Engineer: A phenylalanine on our target, a bacterial DUF985 domain-containing protein, has three side chains of an 81-residue minibinder gathered around it.

The target sequence is: MQPAAYWIDHLDLKPHPEGGFYKETYRATENIPVAALPGRFKGARSFSTAIYFLLRSQDKSLFHRIKSDELWHFHAGSTLAIYVLSETGLTIHKLGSRLEEGDRLQVVVPANTWFGAKVVDTNAYTLAGCTVAPGFDFQDFEMATTSQLLNDFPKHHEIIRLLTPA

The starting binder is: NPIYSKEEAKKVRERLEKTEEIFDSDIPFDYWELMMYLKVLMVYYKELIEIKEDYPEPADKALKLLYKVLKKLEKLLKKVQ

Structure prediction before any mutation:
């Protein structure tokens, strides 16, 4: 198994503001006009976008949300825990190749849900692909505050403190 | 009521120091990437200001980084004009 630095170098990954490393690999050239999008969108969106995303055990992907579904595709490394906070509370998805342990090769994070991620094992990493449709736009990106999440999800203070700017 | 403990605030300051190293490097960022950094740093600052009276260094670091992002955005906007 290649080390994390191998992927960072060969895929030309750069630091992501929410945490980890990424590179946009695809952005559809066709757009969905705003009139054809749900009302939560304030402008046109590309049909879809995709990135590589790498997270090491010492990294965190902080709680954030976007206005589109985000599909996560496992590529290499160890199991990634994806934490999703929604109206039904906390859901934890495991992205990875250990299917006998409950891992999935593919995970969907629904639009408008808070999610964050951390690698389960120490001294490890996860390389994934992430597909967003309608395509990613900065205007949709929202980082959670600790206080906002504690107010909305008071039963989950431990993971909230872990995956917000604490 | 402060959101961060002093220990949590110290860890955030250390993470912001690594972000500063990234901004001081030759890694190029486009406008949208800088806007995402701005959103993230505003969240950091908003939360760290709550404990600034007792532990000011993390809030000061976040503010310093906000200025660095704004300077990088200013340079990009001047090139577009």

Analyst: That is the target's Phe138, met by Trp32, Met35 and Lys39 on the binder's second helix. Every structure and binding change here is a computational prediction, not an observation. Each trial is compared with the template, meaning the best design so far.

Engineer: How does M36F compare with the starting template?

Analyst: It probably underperforms, so Met36 stays. In helix 2, either side chain lies against the target's Pro17, Phe136, Phe138 and Phe141. The contacts don't explain the loss, though flexible methionine may fit this hydrophobic patch better than a rigid ring.

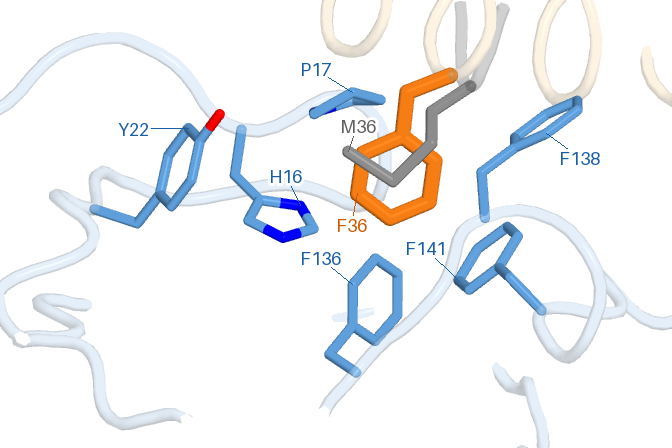
M36F, with the old side chain gray, the new one orange, and target residues including Pro17, Phe136, Phe138 and Phe141 blue. In every panel, a dashed line is a polar contact in that particular model; the text counts only contacts that most of the models share.

Engineer: True or false: E47Q and the template bind about equally.

Analyst: True, as predicted. Glu47 in helix 2 hydrogen-bonds to the target's Thr146 side chain and the backbone of Thr146 and Ser147. Of those bonds, glutamine keeps only the one to the Thr146 backbone, suggesting the charge is dispensable. The template keeps Glu47.

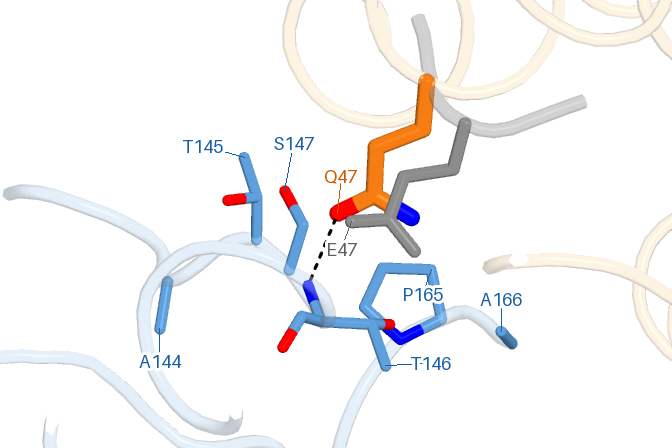
E47Q beside target residues Thr145, Thr146 and Ser147.

Engineer: Up, down or flat: where does V43L take binding?

Analyst: Flat, in the model, so Val43 remains. This helix 2 valine rests on the target's Met143, Thr145 and Pro165. Leucine keeps the first two, and its extra bulk brings no apparent benefit.

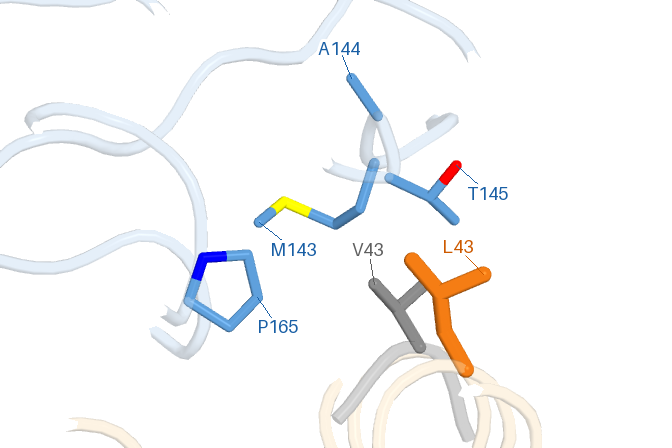
V43L with target residues Met143, Thr145 and Pro165.

Engineer: Does E8S hurt binding?

Analyst: No, it is predicted to help greatly, and Ser8 enters the template. Glu8 in helix 1 forms a salt bridge with the target's Arg161 and touches Ala166. Serine keeps only the Ala166 contact, while the binder's Lys11 gains hydrogen bonds to the backbone of both target residues. Ala166 ends the target chain as shown, so an acid may be unwelcome near its terminal carboxylate.

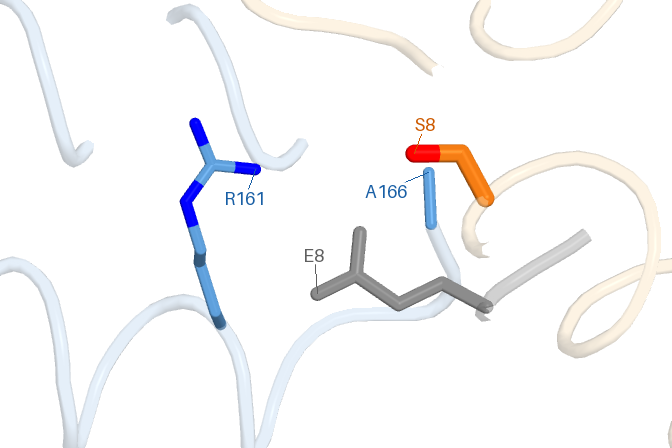
E8S with target residues Arg161 and Ala166.

Engineer: Would W32Q together with L66F compromise the binder's hold?

Analyst: Unlikely; the modelled hold tightens, and both substitutions carry forward. Trp32 in helix 2 leans on the target's Phe138. Glutamine keeps that contact and adds hydrogen bonds to the target's Asp137 and the Phe138 backbone, while the binder's Tyr31 also reaches Phe138. An amide may suit this polar edge of the patch. Position 66 in helix 3 has no lasting target contact either way, but could affect the binder's own packing, so neither substitution can take the credit alone.

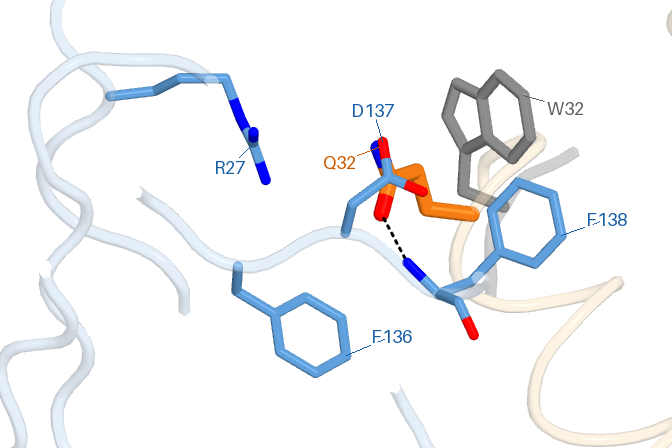
W32Q beside target residues Phe136, Asp137 and Phe138.

Engineer: What consequence does S8D have?

Analyst: Predicted binding weakens, so Ser8 stays. Aspartate restores the salt bridge to the target's Arg161, but the binder's Glu47 loses touch with target Ala166, and its Glu50 loses a hydrogen bond to target Ser147. Both acids make the bridge and both trail serine, suggesting that negative charge here costs more than the pairing repays.

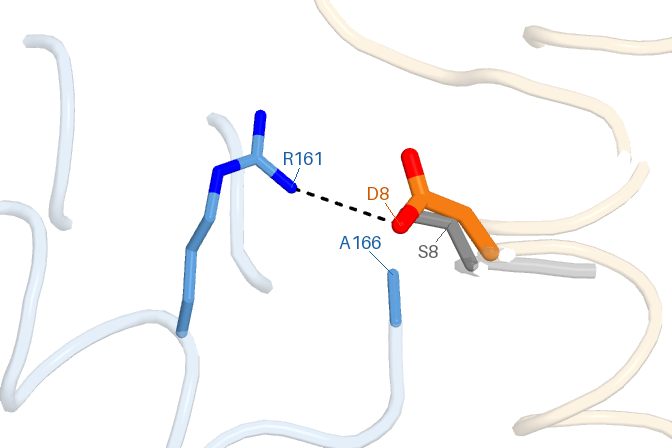
S8D with target residues Arg161 and Ala166.

Engineer: How does P28K measure up against the template?

Analyst: It is expected to outperform it, and Lys28 is carried forward. Both residues at this loop position hydrogen-bond through their backbone to the target's Lys14, and the binder's Gln32 loses its bond to target Asp137. Those contacts leave the gain unexplained, though replacing proline might let the loop relax.

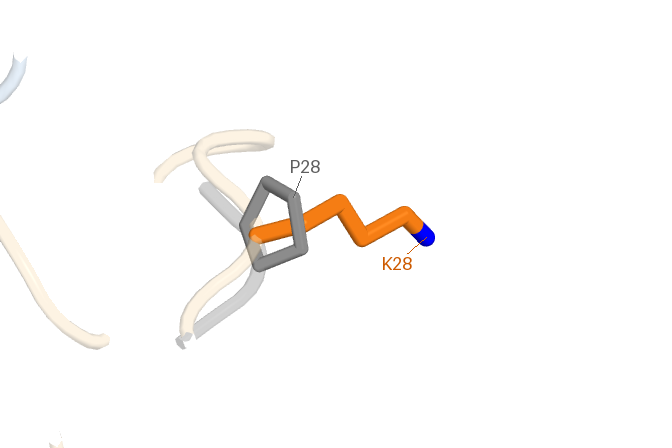
P28K, with no target residue near enough to be drawn.

Engineer: True or false: E47T leaves binding about where it is.

Analyst: True, by the prediction. In this template, Glu47 nestles against the target's Thr145, Thr146, Pro165 and Ala166, hydrogen-bonding to Thr146 and Ala166. The shorter threonine only grazes Thr145 and Ala166. Glu47 stays, but two substitutions now suggest that its many contacts bring little net benefit.

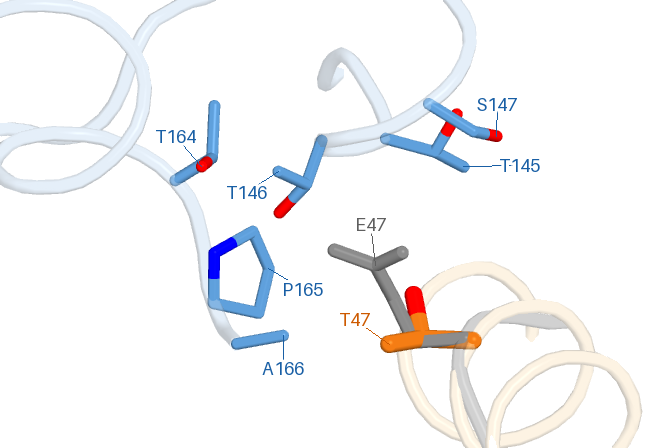
E47T among target residues Thr145, Thr146, Pro165 and Ala166.

Engineer: Up, down or flat for M35Q?

Analyst: Computed binding is flat, and Met35 remains. Both side chains reach from helix 2 to the target's Phe138, so this side of the ring seems to accept a polar neighbor of similar length.

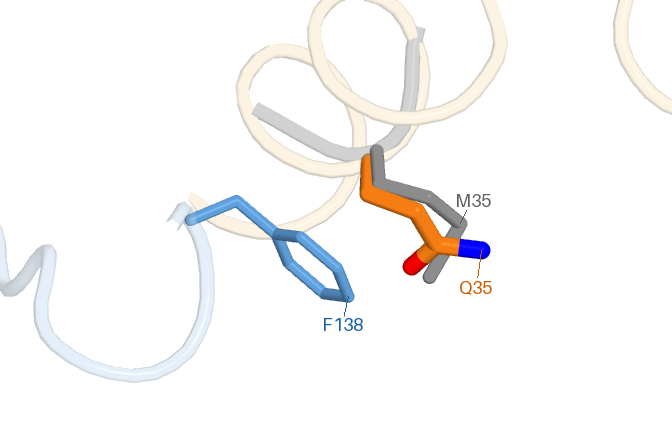
M35Q next to the target's Phe138.

Engineer: Does combining Y4L and V40I hurt?

Analyst: Yes, it hurts predicted binding, and neither is kept. In the binder's opening loop, Leu4 retains tyrosine's contact with target Ala166 and adds Thr146. In helix 2, Ile40 meets the target's Pro17, Phe141 and Met143, as valine does. Nearby, the binder's Tyr37 loses its hydrogen bond to the target's Pro15 backbone, and its Lys39 stops packing against target Phe141. Isoleucine may crowd the interface, but the loss of Tyr4 could also be responsible.

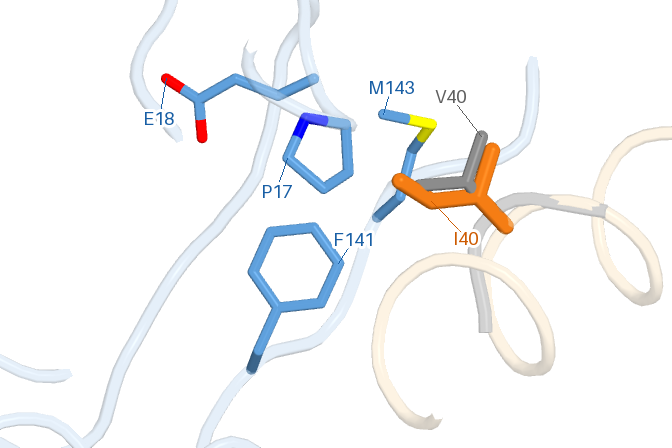
V40I with target residues Pro17, Phe141 and Met143.

Engineer: Would I51T loosen the hold?

Analyst: Unlikely; the modelled hold stays about the same. Ile51 in helix 2 only brushes the target's Ala166, and threonine makes no consistent contact. The binder's Tyr4 gains hydrogen bonds to target Ser147 without evident benefit, so the template stands.

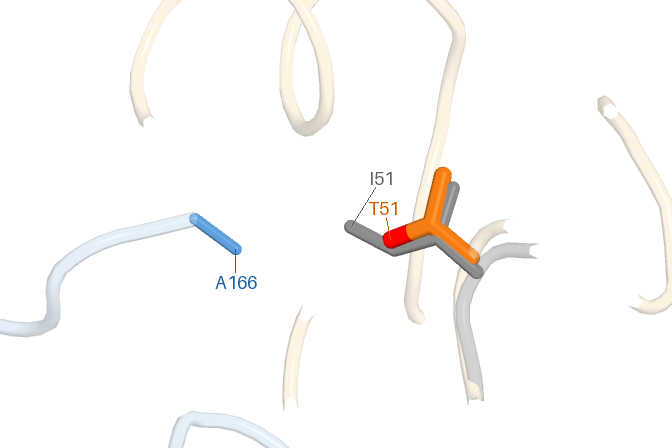
I51T near the target's Ala166.

Engineer: What does K46N do to binding?

Analyst: Essentially nothing, as computed. Lys46 in helix 2 lies against the target's Thr145, which the shorter asparagine scarcely reaches. That contact appears to matter little, and Lys46 stays.

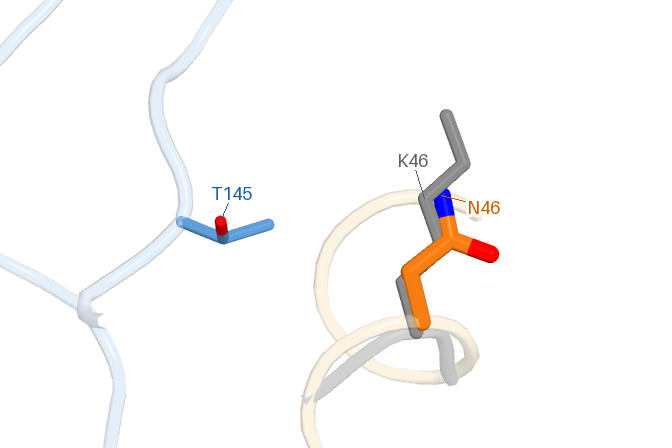
K46N near the target's Thr145.

Engineer: Evaluate R15L with K28E against the template.

Analyst: The pair probably matches it and is not adopted. Arg15 in helix 1 touches the target's Leu62 and Pro165 and hydrogen-bonds to the backbone of Thr164 and Pro165. Leucine keeps only the packing against Pro165. Glu28 preserves the loop's backbone bond to target Lys14 despite the reversed charge. That argues against a need for positive charge at 28, although the two substitutions could offset each other.

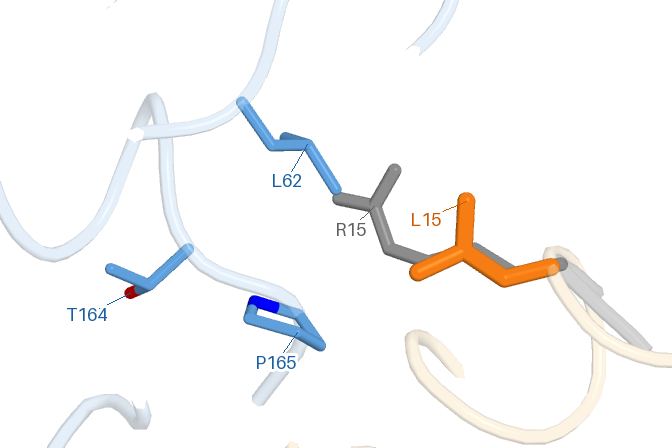
R15L with target residues Leu62, Thr164 and Pro165.

Engineer: True or false: the P2I variant binds about as well as the template.

Analyst: True, in the model. Pro2 in the opening loop skims the target's Arg161. Isoleucine makes a backbone hydrogen bond to it, but a bond at this edge may merely replace one to water. Pro2 remains.

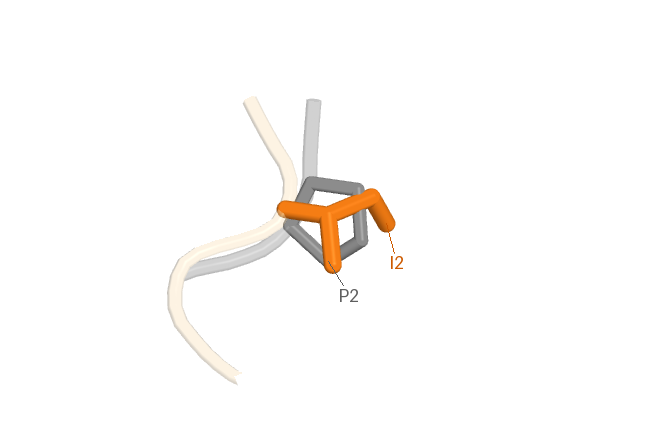
P2I, with no target residue within drawing range.

Engineer: Up, down or flat for E33D plus Y37F?

Analyst: Flat, by the prediction, so the template is unchanged. Both sit in helix 2. Asp33 keeps glutamate's salt bridge to the target's Lys14 and hydrogen bond to Tyr22, though it no longer packs against that ring. Phe37 still covers target Pro17 but, lacking the hydroxyl, drops the bond to the Pro15 backbone. The binder's Lys28 also loses its bond to target Lys14. An acid and an aromatic ring may be enough here.

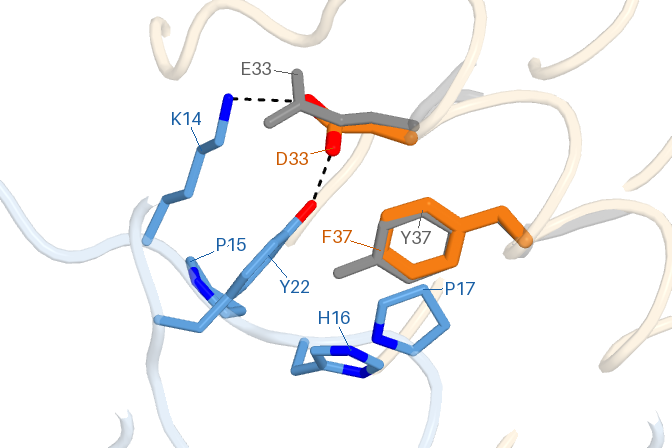
E33D and Y37F with target residues Lys14, Pro15, Pro17 and Tyr22.

Engineer: Which design comes out best overall?

Analyst: The one carrying E8S, P28K, W32Q and L66F. It is predicted to bind far better than the start, with a confidently modelled interface.

Its sequence is: NPIYSKESAKKVRERLEKTEEIFDSDIKFDYQELMMYLKVLMVYYKELIEIKEDYPEPADKALKLFYKVLKKLEKLLKKVQ

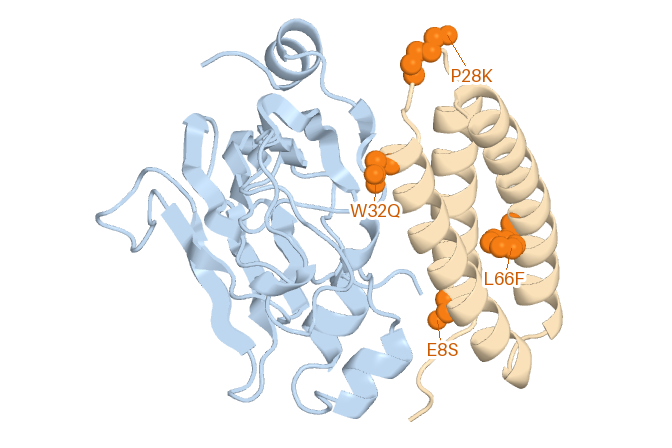
The final complex, with the target pale blue, the binder pale orange, and the side chains changed by E8S, P28K, W32Q and L66F as orange spheres.

Engineer: So what does this target want from a binder?

Analyst: The predictions favor a helix laid across the target's Pro17, Phe136, Phe138, Phe141 and Met143, with flexible Met36 and compact Val40 at the center. Around them, the binder places an acid at 33 against target Lys14 and Tyr22, an aromatic ring at 37 against target Pro17, and Lys11 and Lys39 against the target's backbone. The predictions also favor small, neutral serine at binder position 8, lysine over proline at 28, and Gln32 together with Phe66. Binder positions 2, 35, 43, 46, 47 and 51 tolerate the substitutions tried. The things to avoid are phenylalanine at 36, Leu4 combined with Ile40, and an acid at 8, even though it forms a salt bridge.